The target is an Apea-like HEPN domain-containing protein.

Target sequence: MSQASDSERENFRAFFSTLIGFDSKHRIYDMVWERFSQEIRLLLDNQYVFAPFWQHHNGVAGYTDWMDRLDRSRGAIRRALAAHDTATILSILFDRLYVLRNQLVHGGATWNSEVNRAQVRDGGALLGCLLPIFVDLMMDNPDHEWPMPHYPVVE

Starting minibinder sequence: KKKREQMRFMLRALRPLLRLLVDFVEEVLEDGDDDDDEDDEELMERYEYAVAKVDEFTKRFRRSQ

In silico complex, binder last:
């Protein structure tokens, strides 16, 4: 998974910000900060769903600093958590979920850690709760000009 | 006409999320972990609800055409 451009990342975050803005019952907030808060924190700290880790270990030039990038990412996540910045957390979370999905495609002996498999279950549970909420919010606000998220290509 | 364009946009936004959900749930079911049978059943219920929700949206799109 390659790094999204600045405009693609902004559209991704903007999509979640729009959903959160229409979520008058705070259903997304409750999923991120209550129901799945521990699962999300574990996923965001997991180096095996951090794309630069795989870029380096797959021999892509320019990623020998992947540990420094991980440290900076962890710093940005800590700041977003402290600020309760739900849109930023979701943006990073879904980027990590797409990396996790890509690991399923490459699932060989080197990927099958108990941590990553537990997080596939957590990802499924989280998505199963979030997707209906997203559908409801979009269907309730059809006249709004929704920003288009740019999801990574997984196949 | 404007409603149709909005519904096509909404489907394009939702389909990648649905695929991600499907891929994760299918992997969980193939894992064969017996320790969490009740959790697997809850996951399956949430999965089926989410799929049905997107399908309902898709049917509304087709009827509005």
């Amino acid at each position: 998974m390659s790094q999204a451009s600045d405009s693609e990342r902004e559209n991704f975050r903007a999509f979640f910000s729009t959903l959160i803005g229409f979520d008058s019952k705070h259903r997304i907030y409750d999923m991120v900060w209550e129901r799945f808060s521990q699962e999300i924190r574990l996923l965001l700290d997991n180096q095996y769903v951090f794309a630069p880790f795989w870029q380096h270990h797959n021999g892509v030039a320019g990623y020998t600093d992947w540990m420094d990038r991980l440290d900076r990412s962890r710093g940005a996540i800590r700041r977003a958590l402290a600020a309760h910045d739900t849109a930023t957390i979701l943006s990073i979370l879904f980027d990590r979920l797409y990396v996790l999905r890509n690991q399923l495609v490459h699932g060989g002996a080197t990927w099958n850690s108990e941590v990553n498999r537990a997080q596939v279950r957590d990802g499924g549970a989280l998505l199963g709760c979030l997707l209906p909420i997203f559908v409801d919010l979009m269907m309730d606000n059809p006249d709004h000009e929704w920003p288009m998220p740019h999801y990574p290509v997984v196949e | 006409k404007k409603k149709r364009e909005q519904m096509r946009f909404m489907l394009r936004a939702l389909r990648p999320l649905l695929r991600l959900l499907v891929d994760f749930v299918e992997e969980v079911l193939e894992d064969g972990d017996d320790d969490d049978d009740e959790d697997d059943e809850e996951l399956m219920e949430r999965y089926e609800y989410a799929v049905a929700k997107v399908d309902e949206f898709t049917k509304r799109f087709r009827r509005s055409q």

All structures and binding effects described here come from computation rather than measurement.

## Trial 1: F24W+E27Y+D36Q

On binder helix 1, Phe24 occupies a pocket that includes target Leu97, Leu100, Val120, Gly123 and Gly124, while Glu27 rests against target Leu104 and Val120. Asp36, in the binder's loop, grazes target Arg121. The binder bearing F24W+E27Y+D36Q is predicted to underperform the starting design, which remains the incumbent, or best design so far. Trp24 keeps the pocket contacts, but binder Tyr27 and Val28 lose target Val120, suggesting that the larger rings unsettle the helix.

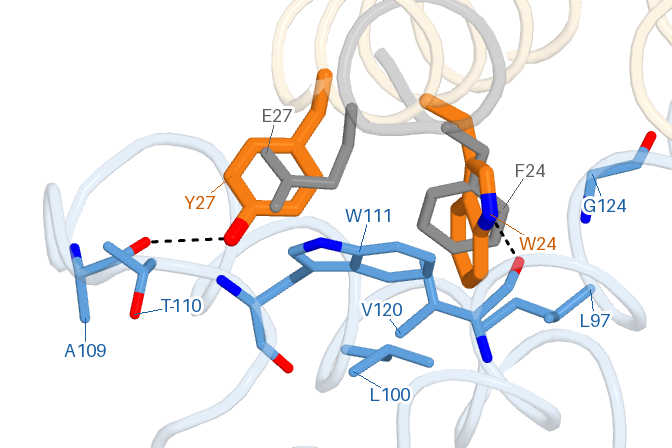
F24W+E27Y near target Leu97, Leu100, Val120 and Gly124, with old side chains gray, new ones orange and target residues blue. Throughout, dashed lines are the polar contacts of just the one model drawn; the discussion ignores those that don't recur across predictions.

## Trial 2: D31E

Asp31, on binder helix 1, forms a salt bridge with target Arg117. Bearing the D31E substitution, the binder is expected to bind with essentially unchanged strength, and the incumbent stays. The bridge persists, so the extra methylene seems to matter little.

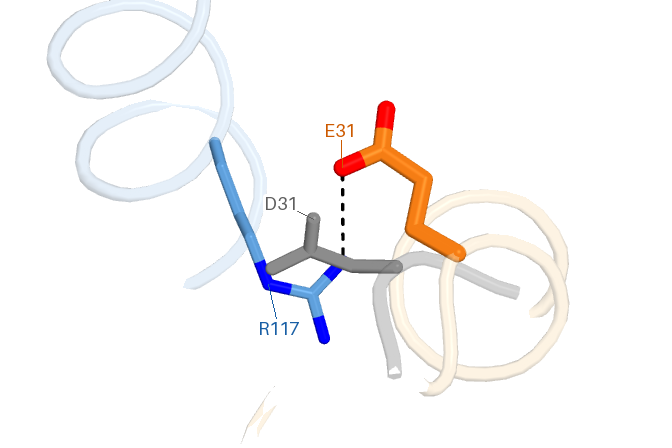
D31E beside target Arg117.

## Trial 3: L14F+E27W+R60Q

On binder helix 1, Leu14 contacts target Val135 and Met138, and Glu27 target Leu104 and Val120; on helix 2, Arg60 lies against target Met139. In the modelled complex, L14F+E27W+R60Q is roughly affinity-neutral and is not adopted. Phe14 adds target Phe134 and Trp27 adds target Arg117, while Gln60 scarcely reaches Met139. Gains and losses may cancel.

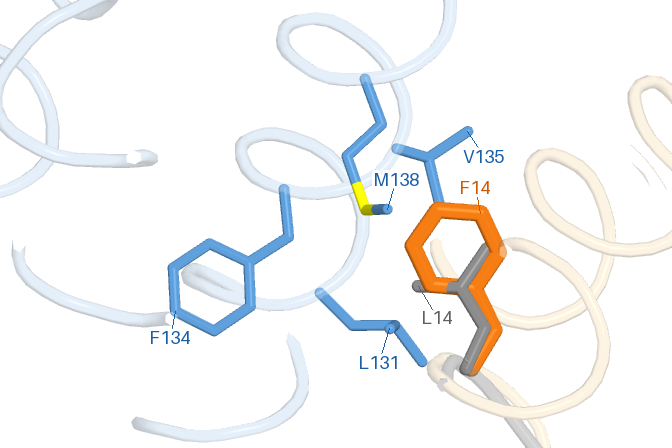
L14F among target Leu131, Phe134, Val135 and Met138.

## Trial 4: A50G

Ala50, on binder helix 2, sits against target Leu131 and Pro132. The binder bearing A50G is predicted to underperform the incumbent. Glycine hardly meets either residue, and both the missing methyl group and glycine's low helix propensity plausibly contribute.

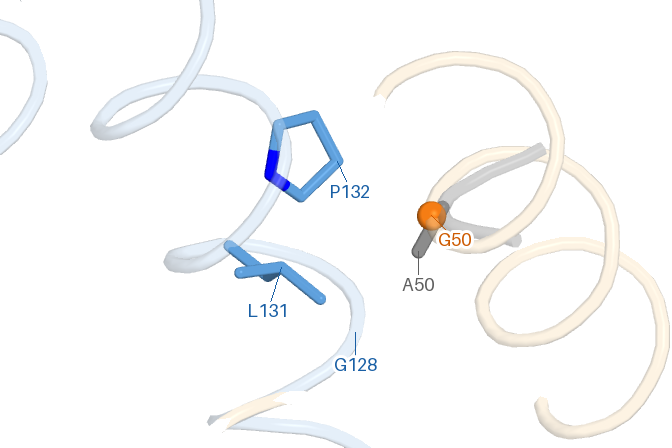
A50G opposite target Gly128, Leu131 and Pro132.

## Trial 5: R12I

Arg12, on binder helix 1, only brushes target Met148. With R12I, the binder is computed to bind about as strongly as the incumbent, which stands. Ile12 settles against Met148, perhaps offset by binder Gln6 losing its hydrogen bond to target His144 and binder Met10 leaving target Pro142.

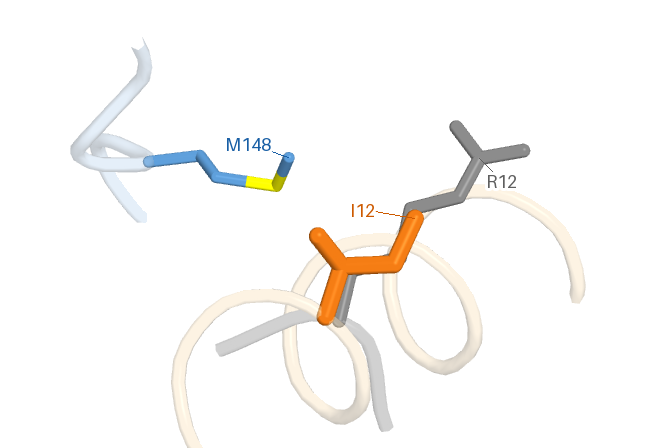
R12I beside target Met148.

## Trial 6: F24H+A50V+R60M

Binder Phe24 fills its largely nonpolar pocket, Ala50 meets target Leu131 and Pro132, and Arg60 meets target Met139. The F24H+A50V+R60M variant is predicted to reduce affinity and is discarded. Val50 and Met60 preserve their predecessors' contacts, whereas His24 loses target Leu97, Leu104, Gly124 and Leu127. The smaller, more polar ring is a likely cause, although it is not tested alone.

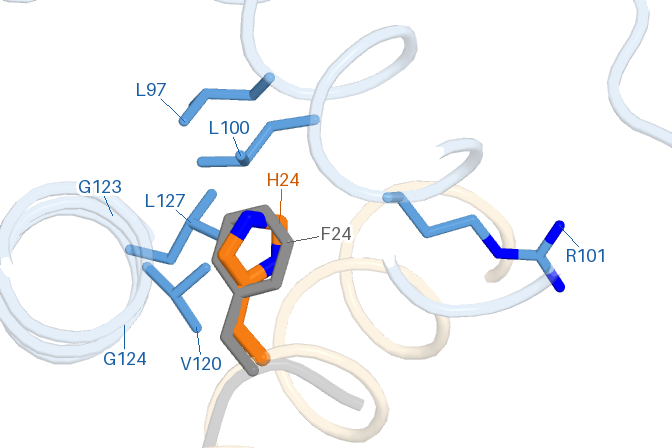
F24H among target Leu97, Leu100, Arg101, Val120 and Leu127.

## Trial 7: F24W

F24W now appears alone, replacing the binder ring that lies among target Leu97, Leu100, Val120 and Leu127. The resulting binder is predicted to underperform the incumbent. Trp24 retains the pocket contacts and hydrogen-bonds to the Val120 backbone, yet binder Ala13, Leu20 and Glu27 lose target Phe15, Leu97 and Val120, respectively. The indole apparently fits at the expense of packing along the helix.

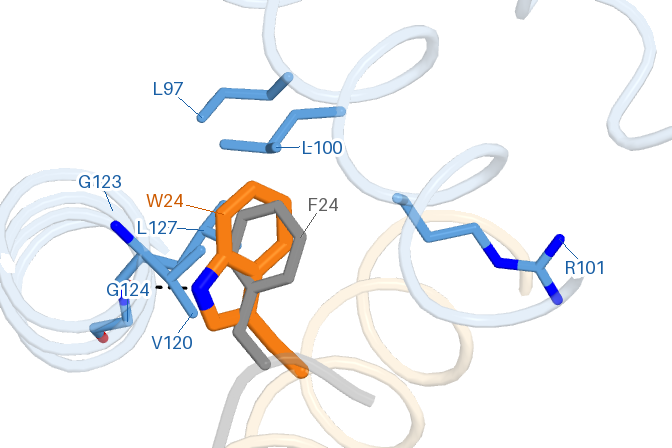
F24W among target Leu97, Leu100, Val120, Gly123 and Gly124.

## Trial 8: Q6L+L43H+R46S

Gln6, on binder helix 1, hydrogen-bonds to the backbone of target His144. On helix 2, Leu43 covers target Gly124 and Ala125, and Arg46 covers target Gly128 and Cys129. Bearing Q6L+L43H+R46S, the binder is expected to bind less strongly, so the incumbent stays. Leu6 trades the hydrogen bond for contact with target Pro142, His43 keeps only Ala125, and Ser46 almost loses both partners. Poorer coverage of these small target residues may explain the decline.

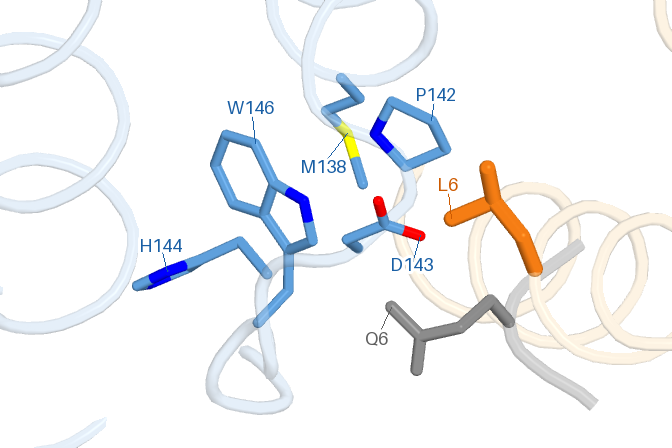
Q6L near target Pro142, Asp143 and His144.

## Trial 9: E27A+D31E+A50F

Binder Glu27 contacts target Leu104 and Val120, Asp31 pairs with target Arg117, and Ala50 faces target Leu131 and Pro132. In the modelled complex, E27A+D31E+A50F is affinity-reducing and is dropped. Ala27 loses Val120, Glu31 touches Arg117 without a salt bridge, and Phe50 extends to target Val135. Binder Leu18 also leaves target Leu131, so the new ring may disturb the seating of the helices.

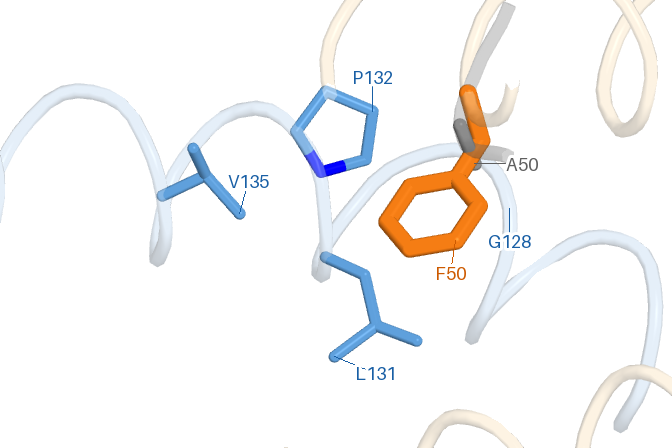
A50F near target Leu131, Pro132 and Val135.

## Trial 10: A13D+D31E+R46Y

Ala13, on binder helix 1, touches target Phe15 and Pro149, and its backbone hydrogen-bonds to target Tyr151. Binder Asp31 pairs with target Arg117, and Arg46 covers target Gly128 and Cys129. The binder bearing A13D+D31E+R46Y is predicted to perform like the incumbent and does not replace it. All three positions keep their partners, which probably explains the tolerance. Tyr46 also reaches target Ala125 and hydrogen-bonds to target Arg35, without net benefit to the variant.

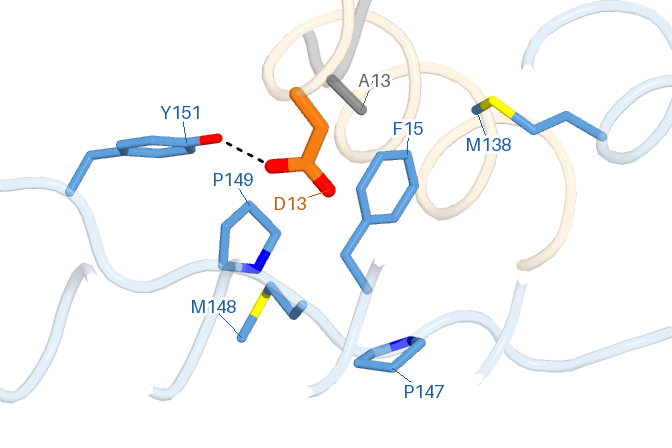
A13D near target Phe15, Pro149 and Tyr151.

## Trial 11: L20I+D31G+Y49N

On binder helix 1, Leu20 nestles among target Phe94, Leu97, Tyr98, Arg101 and Leu127, and Asp31 pairs with target Arg117; on helix 2, Tyr49 leans on target Pro132. With L20I+D31G+Y49N, computed binding strength is about unchanged, and the incumbent remains. Ile20 loses only Phe94, while Gly31 and Asn49 nearly disengage. The salt bridge and tyrosine contact thus appear dispensable, though new packing elsewhere may compensate.

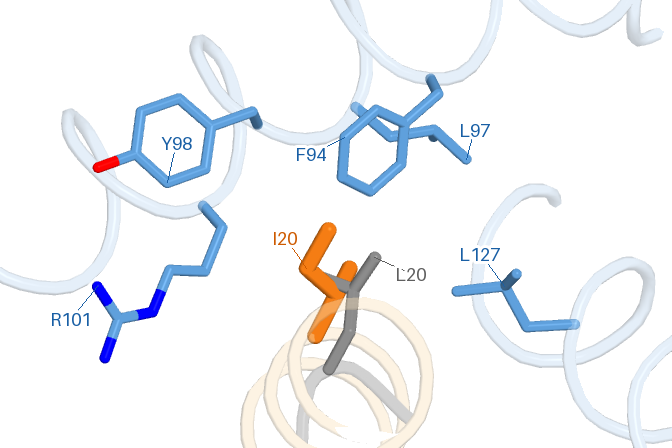
L20I among target Phe94, Leu97, Tyr98, Arg101 and Leu127.

## Trial 12: L21A

Leu21, on binder helix 1, spans target Gly124, Leu127 and Gly128. L21A is predicted to reduce affinity and is not retained. Ala21 reaches only Leu127. Because glycines offer no side chain, the binder probably has to supply the bulk that fills this space.

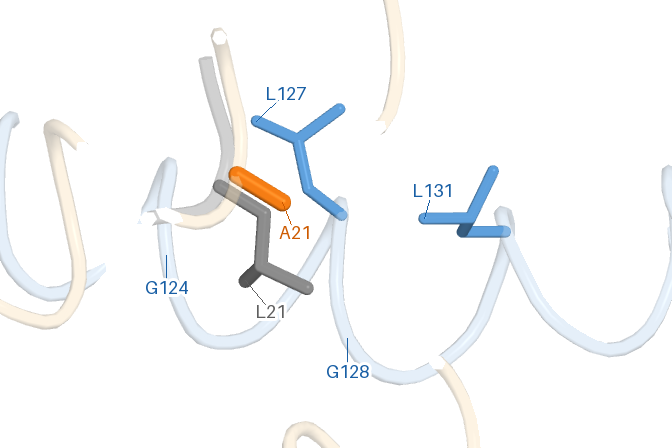
L21A opposite target Gly124, Leu127, Gly128 and Leu131.

## Trial 13: R19Y+D23E+R46W

On binder helix 1, Arg19 and Asp23 form salt bridges with target Glu155 and Arg101, respectively, although Asp23 also lies near the like-charged Glu155. Binder Arg46 covers target Gly128 and Cys129. The binder bearing R19Y+D23E+R46W is predicted to underperform the incumbent. Tyr19 finds no stable partner, Glu23 keeps its bridge while avoiding Glu155, and Trp46 adds target Arg35. Binder Leu20 loses target Leu97, but the contacts single out no cause.

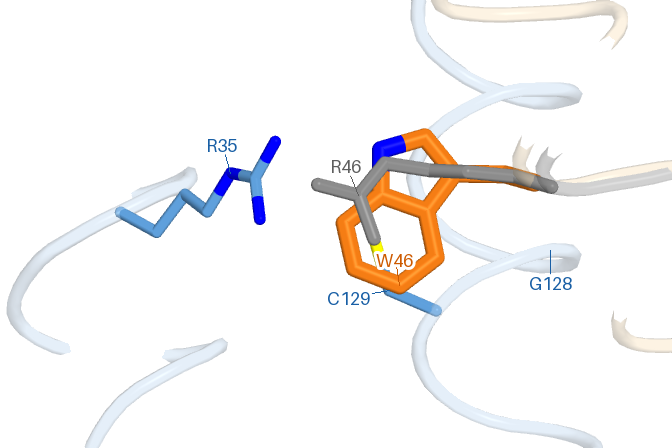
R46W near target Arg35, Gly128 and Cys129.

## Trial 14: R19S+L43F+F57L

Binder Arg19 pairs with target Glu155; on helix 2, Leu43 covers target Gly124 and Ala125, and Phe57 touches target Met139. Bearing R19S+L43F+F57L, the binder is expected to bind more strongly and becomes the incumbent. Ser19 gives up the salt bridge, Phe43 adds target Arg121, and Leu57 keeps Met139. Binder Phe9, Met10 and Ala50 also gain contacts. A flat ring over small target residues may help the helices settle, but no substitution can be credited from this trial alone.

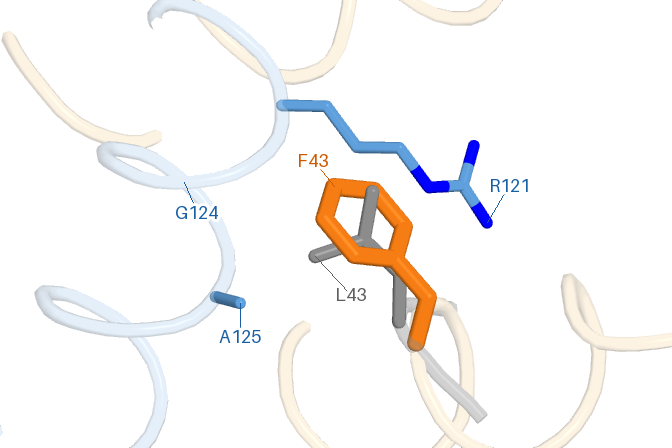
L43F against target Arg121, Gly124 and Ala125.

## Trial 15: M10Q

Met10, on helix 1 of the new incumbent, contacts target Met138, Met139 and Pro142. In the modelled complex, M10Q is affinity-enhancing and is carried forward. Gln10 relinquishes Pro142 but keeps both methionines and hydrogen-bonds to the Met138 backbone, while binder Lys2 gains a salt bridge with target Asp143. The amide plausibly satisfies an exposed carbonyl near the end of a target helix while preserving most of the packing.

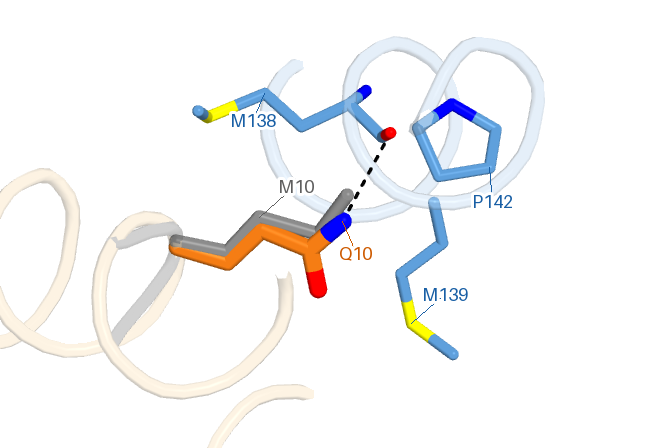
M10Q near target Met138, Met139 and Pro142.

## Trial 16: L57F

Binder Leu57 rests on target Met139, and L57F restores the starting residue. This binder is predicted to underperform the incumbent, so leucine stays. Phe57 adds target Met138, but binder Gln6 loses its hold on target Pro142, and binder Lys2 switches from target Asp143 to Glu145. The ring may shift helix 1 against this target loop, and the result suggests that F57L contributed to the gain in trial 14.

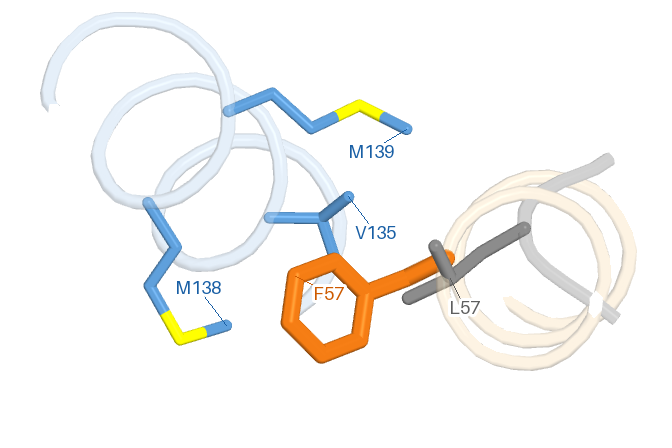
L57F near target Val135, Met138 and Met139.

## Trial 17: L17Y

Leu17, on binder helix 1, is enclosed by target Phe94, Leu131, Phe134 and Tyr151. Bearing L17Y, the binder is predicted to bind far less strongly, and the substitution is rejected. Tyr17 keeps only Phe94 and turns toward target Phe15 and Phe16, while binder Lys2 and Gln6 lose their bonds to target Asp143. The pocket probably cannot accommodate a longer side chain with a polar tip.

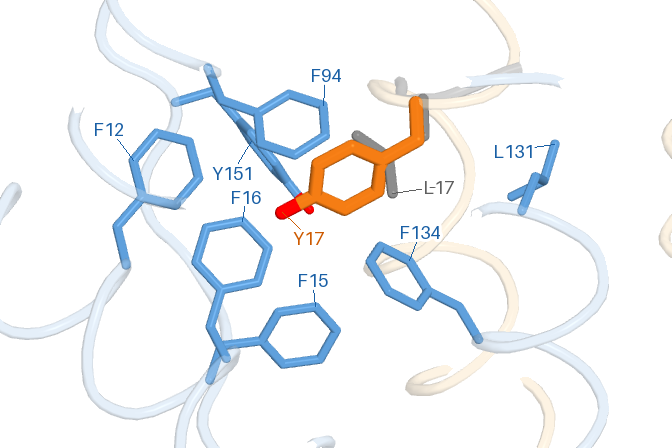
L17Y among target Phe15, Phe16, Phe94, Leu131, Phe134 and Tyr151.

## The final design

The best design carries M10Q+R19S+L43F+F57L and is predicted to bind far better than the starting minibinder.

Final sequence: KKKREQMRFQLRALRPLLSLLVDFVEEVLEDGDDDDDEDDEEFMERYEYAVAKVDELTKRFRRSQ

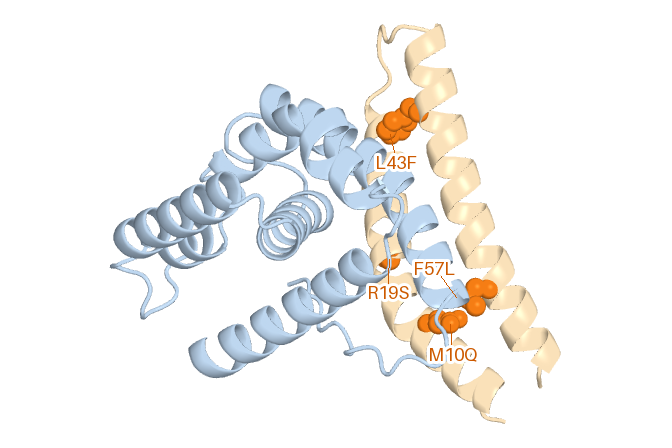
The final complex, with the target pale blue, the binder pale orange and the side chains of M10Q+R19S+L43F+F57L as orange spheres.

The predictions favor a closely fitted hydrophobic face on binder helix 1, with Leu17 and Phe24 in their pockets and Leu21 covering the target's glycines. Near the target loop that begins around Pro142, they favor a binder Gln10 that both packs and hydrogen-bonds to the backbone. On helix 2, they favor alanine at 50, leucine over phenylalanine at 57 and, less certainly, phenylalanine at 43, which is tested only in combination. Binder positions 12, 31 and 49 appear permissive, and the salt bridge at 19 seems unnecessary.

The predictions disfavor tyrosine at binder position 17 most of all, and also tryptophan and probably histidine at 24, alanine at 21 and glycine at 50. Overall, they favor side chains that fill the available space without dislodging their neighbors, even when a larger residue would make an additional contact.